The target was a bacterial acylphosphatase: MNEDIYAVNLYVSGRVQGVGFRFYTVRVAKRFGITGWVRNLYDGRVEIYAEGRKPNVQGFIEEIKVGPPSAHVSNVVEHWKKIPKHHFGDFSITF

The starting binder was a 63-residue minibinder: HHHHEEELEEDIEELMAMLQKLIAKFREVLASGSSPENERIAAQILEDINDALVFLRELIAQQ

Backbone model:
Amino acid sequence: MNEDIYAVNLYVSGRVQGVGFRFYTVRVAKRFGITGWVRNLYDGRVEIYAEGRKPNVQGFIEEIKVGPPSAHVSNVVEHWKKIPKHHFGDFSITF
Amino acid sequence: HHHHEEELEEDIEELMAMLQKLIAKFREVLASGSSPENERIAAQILEDINDALVFLRELIAQQ
Repeated sequence: MNEDIYAVNLYVSGRVQGVGFRFYTVRVAKRFGITGWVRNLYDGRVEIYAEGRKPNVQGFIEEIKVGPPSAHVSNVVEHWKKIPKHHFGDFSITF
Repeated sequence: HHHHEEELEEDIEELMAMLQKLIAKFREVLASGSSPENERIAAQILEDINDALVFLRELIAQQ
């Protein structure tokens, strides 16, 4: 397999805590074959680290921009990088 | 693309398993004694449980 692996750090703003966002993110990550983690930040944002093939990471981000029904996503900051291999074997919530 | 009832049922079961883990962590923190740090951790776990319950209701509504 010769396709590059990409990682992205996402910072998600809006009404995104207390609305099921992290659990929605786990479900979406499994759907797109994404590995990494998600956590709530003290400032009210959600931080996501996601890794996978670029089209899969892009599809994952599109679902993150939608969010679960109770959420309102106002902004998503994306910091992309290419990585030599996956650093994680699954996708989990960091408490 | 497709959404199967079996996938939704699996998602619900997985979320319930996560809830069980959160409740177990909560009990563990309460058993560790009273301190400002433990109180903060317990409060965070309660918020995580609430968050999971919000999403669980959304999944059930999709059935």

The site comprised the target's helical residues Phe21, Arg22, Phe23, Tyr24, Arg27 and Lys30, strand residue Asn40, and loop residues Gly18 to Gly20, Pro68 to Ser70, Ile93 and Phe95. Two binder helices lay across it. All structures and binding changes described here were predicted by computation, and none was observed experimentally.

## Round 1

Met18Phe in the binder's first helix was predicted to be deleterious. The methionine had rested against the target's Phe23, and the variant could not be placed reliably. A rigid ring may have fitted these surroundings less easily than a flexible chain.

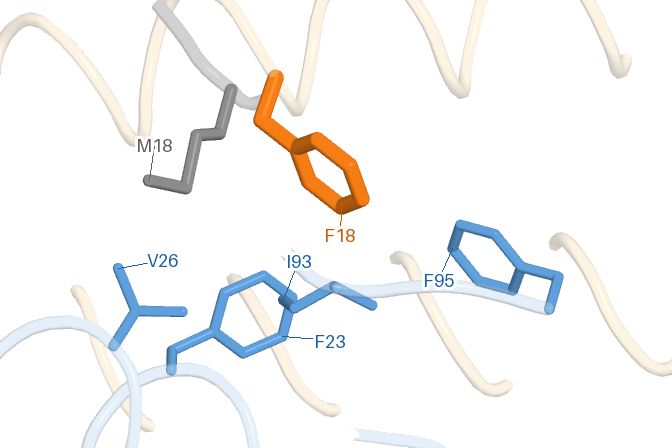
Met18Phe near the target's Phe23, Val26, Ile93 and Phe95, with the old side chain gray, the new one orange and target residues blue. Each close-up shows one of several predicted models, with close polar atoms joined by dashes; the text goes by what most predictions agree on, which may be fewer bonds.

## Round 2

Asp11Ile, Leu15Gln, Leu22Met and Lys25Pro together gave a predicted loss, with no dependable binding mode. In the incumbent, Asp11 formed a salt bridge with the target's Arg27, Leu15 and Leu22 met its Phe23, and Leu22 also reached its Phe95, which Lys25 only grazed. Lost charge, added polarity or a proline within the first helix could each have contributed.

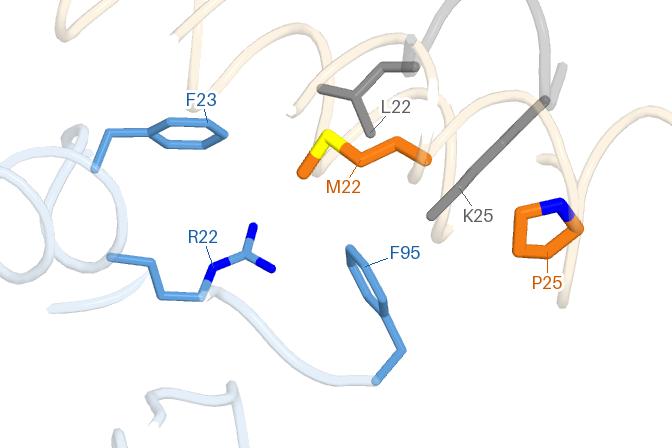
Leu22Met and Lys25Pro beside the target's Arg22, Phe23 and Phe95.

## Round 3

His2Ser was predicted to be neutral, and the incumbent stayed. Neither residue, near the binder's amino terminus, made lasting contact with the target.

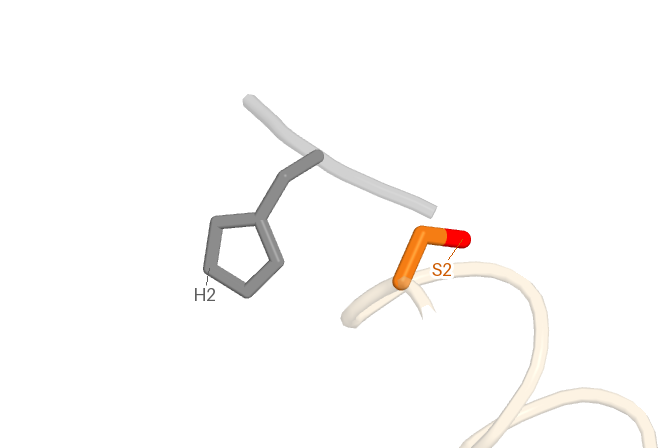
His2Ser, with the old binder superimposed on the new pose and no target residue close enough to draw.

## Round 4

With His1Trp and Phe55Met, predicted binding was reduced. The bound arrangement became uncertain. His1 had no stable contact, whereas Phe55, in the second helix, had nestled against the target's Phe23, Tyr24, Arg27 and Pro68. Losing that ring was the likelier cause, although it was not tested separately.

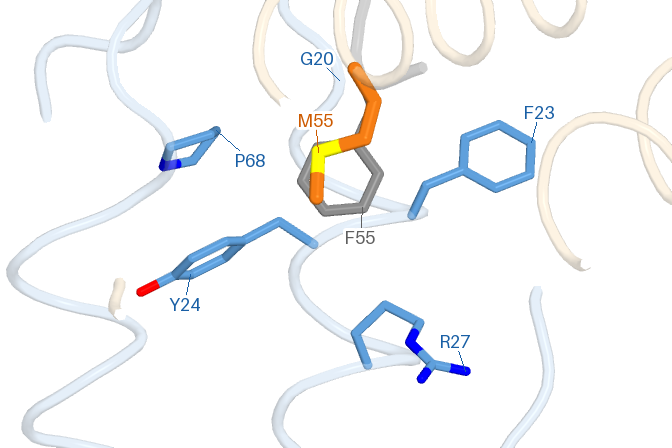
Phe55Met among the target's Phe23, Tyr24, Arg27 and Pro68.

## Round 5

The pair His1Trp and Leu59Trp was inferior by the score and yielded no trustworthy pose. Leu59, in the second helix, had only brushed the target's Arg27, so the old contacts did not explain the result.

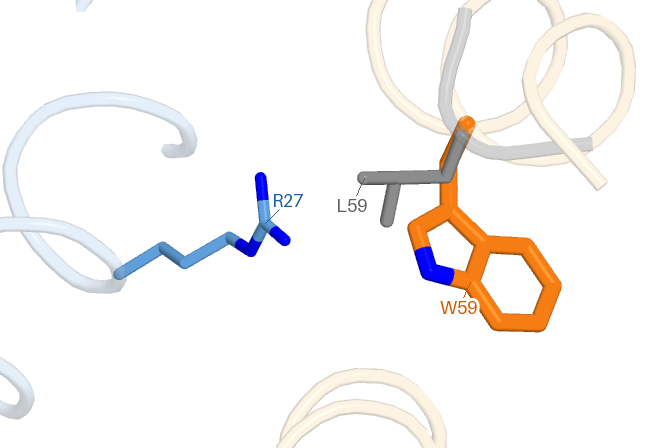
Leu59Trp beside the target's Arg27.

## Round 6

Glu14Lys, Asn50Arg, Ala52Ile and Phe55His brought a predicted loss, and the model found no convincing placement. Asn50 had no regular partner, but Glu14 had paired with the target's Lys30, which a lysine would be expected to repel. Isoleucine added bulk where Ala52 met the target's Phe23, and histidine made the ring at 55 smaller and more polar. These effects could not be separated.

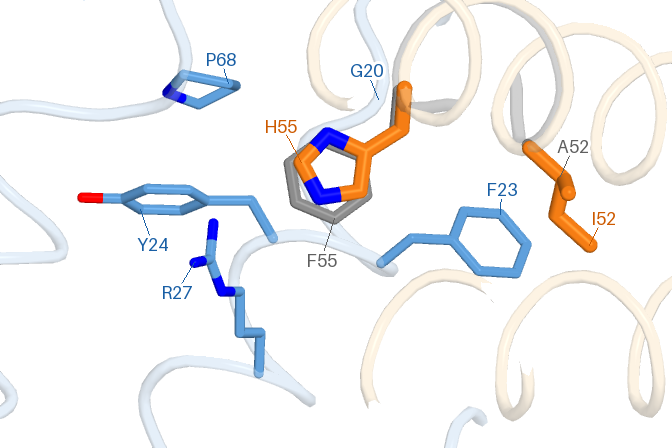
Phe55His and Ala52Ile near the target's Phe23, Tyr24 and Arg27, with the variant superimposed on the earlier pose.

## Round 7

Asp11Glu, Leu15Lys, Met18Phe and Asp48Leu produced a predicted gain, and this variant became the incumbent. Glu11 preserved the salt bridge to the target's Arg27, while Lys15 and Phe18 both lay against its Phe23. In the second helix, Asp48 had paired with the target's Arg22 and touched its Phe95. Leu48 gave up the salt bridge but contacted Phe23, Ile93 and Phe95, a nonpolar patch well suited to leucine. Elsewhere, Phe55 lost contact with the target's Pro68.

The new hydrophobic contacts offered a plausible explanation, but no mutation could be credited individually. Met18Phe, unfavorable alone in round 1, was at least tolerated in this company.

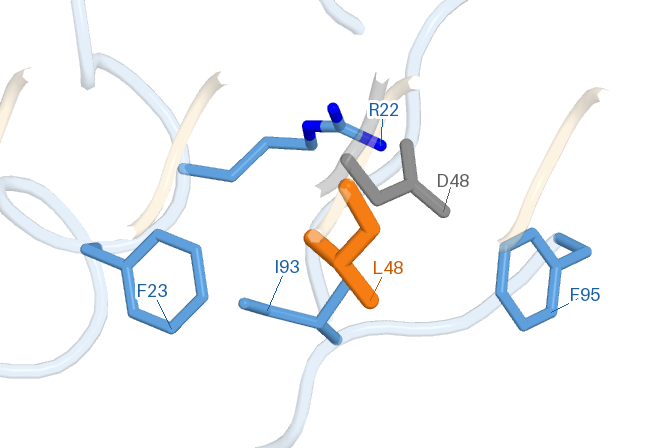
Asp48Leu among the target's Arg22, Phe23, Ile93 and Phe95.

## Round 8

Lys25Glu, Arg40Lys, Asp51Gly and Ala52Gly were predicted to be strongly deleterious, leaving the pose unresolved. The binder's Lys25 and Arg40 had no persistent contacts, and Ala52 had adjoined the target's Phe23. Asp51, in the second helix, had hydrogen-bonded to the target's backbone at Gly18, Val19 and Gly20 and formed a salt bridge with its Arg22. Glycine could supply none of these side-chain interactions, and two consecutive glycines may also have loosened the helix.

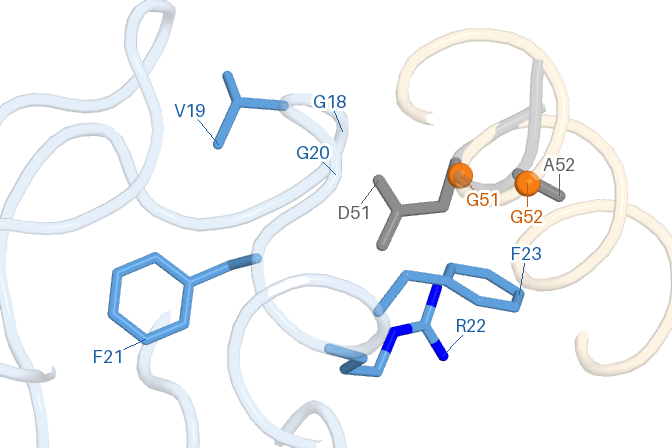
Asp51Gly and Ala52Gly beside target residues Gly18 to Phe23, with the variant superimposed on the earlier pose.

## Round 9

Asp51Glu with Leu59Met caused a large predicted loss. No reliable complex emerged. Because Leu59 lay at the edge of the interface, suspicion fell mainly on position 51. Glutamate kept the charge, but its extra methylene may have pushed the carboxylate out of register with the target's backbone.

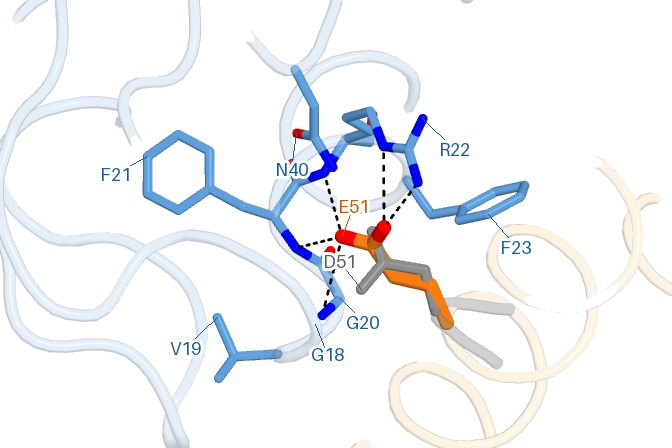
Asp51Glu beside the target's Gly18 to Phe23 and Asn40.

## Round 10

Phe55Ile and Glu58Lys made a variant far inferior by the score, with no well-defined position on the target. Besides removing the ring at 55, the pair reversed the charge of Glu58, which had leaned on the target's Pro69 and hydrogen-bonded to both backbone and side chain of its Ser70. Lysine's side chain cannot accept hydrogen bonds as a carboxylate does, so either mutation could have been costly.

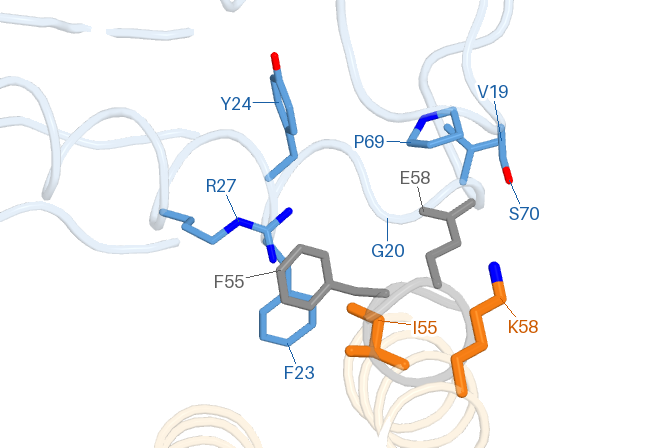
Phe55Ile and Glu58Lys near the target's Phe23, Tyr24, Arg27, Pro69 and Ser70.

## Round 11

With Glu47Asp and Ala52Gly, both in the second helix, predicted binding was greatly improved, and the variant became the incumbent. Asp47 retained the glutamate's salt bridge to the target's Arg22 and added a hydrogen bond to its Asn40. Gly52 made less contact with the target's Phe23 than alanine had. Meanwhile, Leu48 gained contact with that same arginine, and Asp51 gained hydrogen bonds to the target's backbone at Phe21 and Arg22.

The smaller residues may have let the helix settle closer, although their contributions were not isolated. Ala52Gly had also appeared in round 8, a reminder that an unfavorable combination says little about each member.

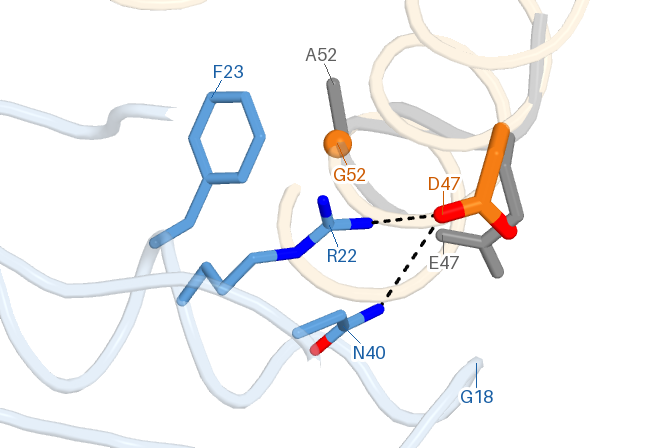
Glu47Asp and Ala52Gly near the target's Gly18, Arg22, Phe23 and Asn40.

## Round 12

Gln62Glu left predicted binding essentially unchanged and was not retained. Both side chains, at the end of the second helix, merely skimmed the target's Arg27, and the added charge formed no salt bridge.

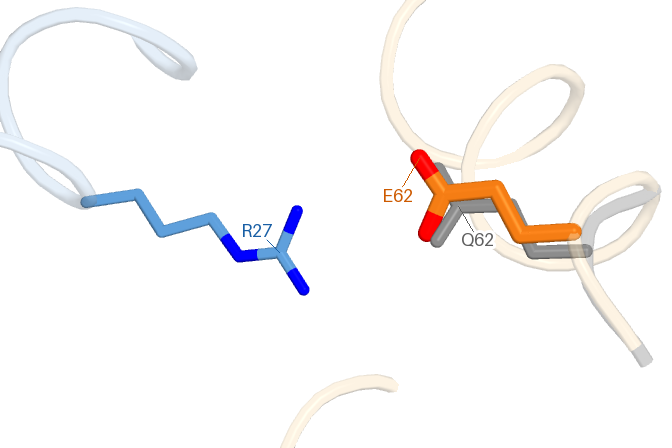
Gln62Glu near the target's Arg27.

## Round 13

Phe55Leu alone gave a large predicted loss. Leucine still touched the target's Phe23 but no longer reached its Tyr24 or Arg27, and Asp51 lost its packing against the target's Arg22. Hydrophobicity was apparently insufficient here without the reach and flat face of the ring.

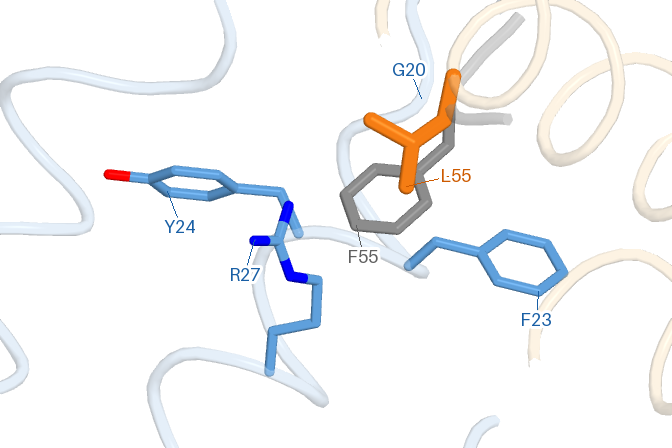
Phe55Leu beside the target's Phe23, Tyr24 and Arg27.

## Round 14

Glu14Asp combined with Phe55Met was far inferior by the score. The shorter Asp14 lost the salt bridge to the target's Lys30. Met55 kept the phenylalanine's three-sided setting of Phe23, Tyr24 and Arg27, yet Asp51 lost its hydrogen bonds to the target's backbone at Phe21 and Arg22, along with its packing on that arginine. Either mutation may have disturbed the fit, since touching the same neighbors need not mean fitting them equally well.

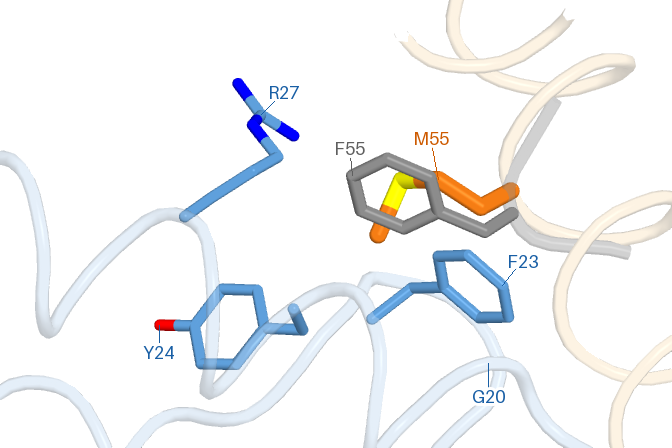
Phe55Met beside the target's Phe23, Tyr24 and Arg27.

## Round 15

Under Lys15Glu and Phe55Lys, predicted binding was sharply reduced, and the binder's placement became doubtful. Both original residues had contacted the target's Phe23. Glutamate brought a carboxylate toward that ring, while lysine at 55 replaced an aromatic group with a positive charge near the target's Arg27. Both were plausible mismatches.

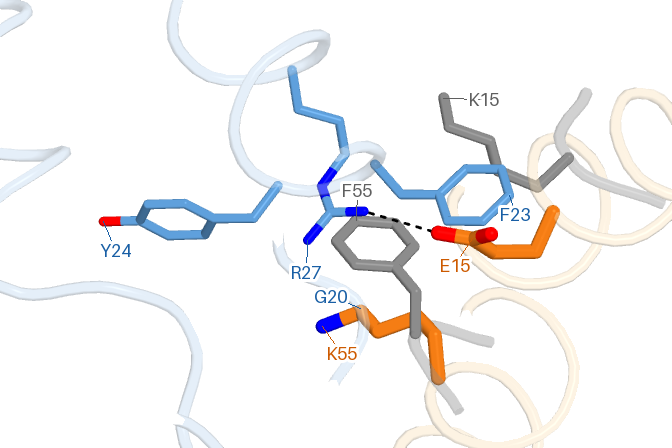
Phe55Lys and Lys15Glu near the target's Phe23, Tyr24 and Arg27.

## Round 16

Lys15Leu was predicted to be beneficial and was carried forward, restoring the starting residue. Both side chains lay against the target's Phe23, but leucine probably made the better nonpolar partner. The gain came despite Asp51 losing its hydrogen bond to the target's Phe21 backbone, and it suggested that round 7 had advanced in spite of Leu15Lys.

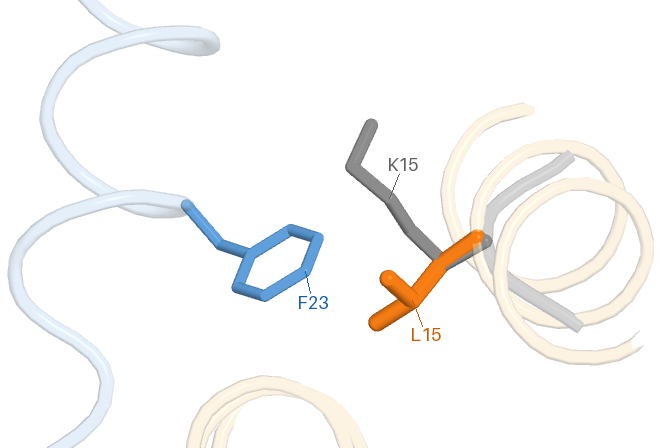
Lys15Leu beside the target's Phe23.

## The final design

The round 16 variant was the best overall: HHHHEEELEEEIEELMAFLQKLIAKFREVLASGSSPENERIAAQILDLINDGLVFLRELIAQQ

It carried Asp11Glu, Met18Phe, Glu47Asp, Asp48Leu and Ala52Gly. It was far superior to the start by the score, and its interface was modelled with confidence.

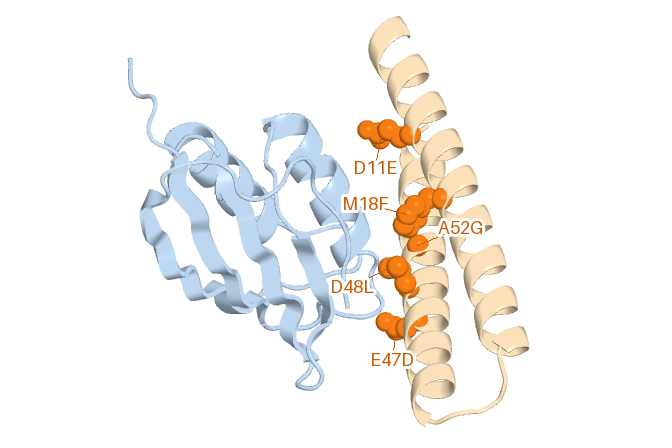
The final complex, with the target pale blue, the binder pale orange and side chains that differ from the start as orange spheres.

For this target, the predictions favored nonpolar cover around Phe23, supplied by the binder's Leu15, Phe18, Leu48 and Phe55. Leu48 extended that cover to the target's Ile93 and Phe95, and Val54 met its Val19. Position 55 appeared to need phenylalanine, since every variant replacing it fared worse, although only leucine was tested alone.

The favored polar contacts came from acids of suitable length. Short aspartates at 47 and 51 engaged the target's Arg22, with Asp47 also reaching Asn40 and Asp51 anchoring the backbone around Gly18 to Gly20. Longer glutamates at 11, 14 and 58 reached the target's Arg27, Lys30 and Ser70, respectively. Glycine suited position 52 when accompanied by Asp47.

The predictions argued against charge at 15 and against losing the ring at 55. Less directly, because these came in combinations, they discouraged bulk at 52, any change to Asp51, and shortening Glu14 or reversing the charge at 14 or 58.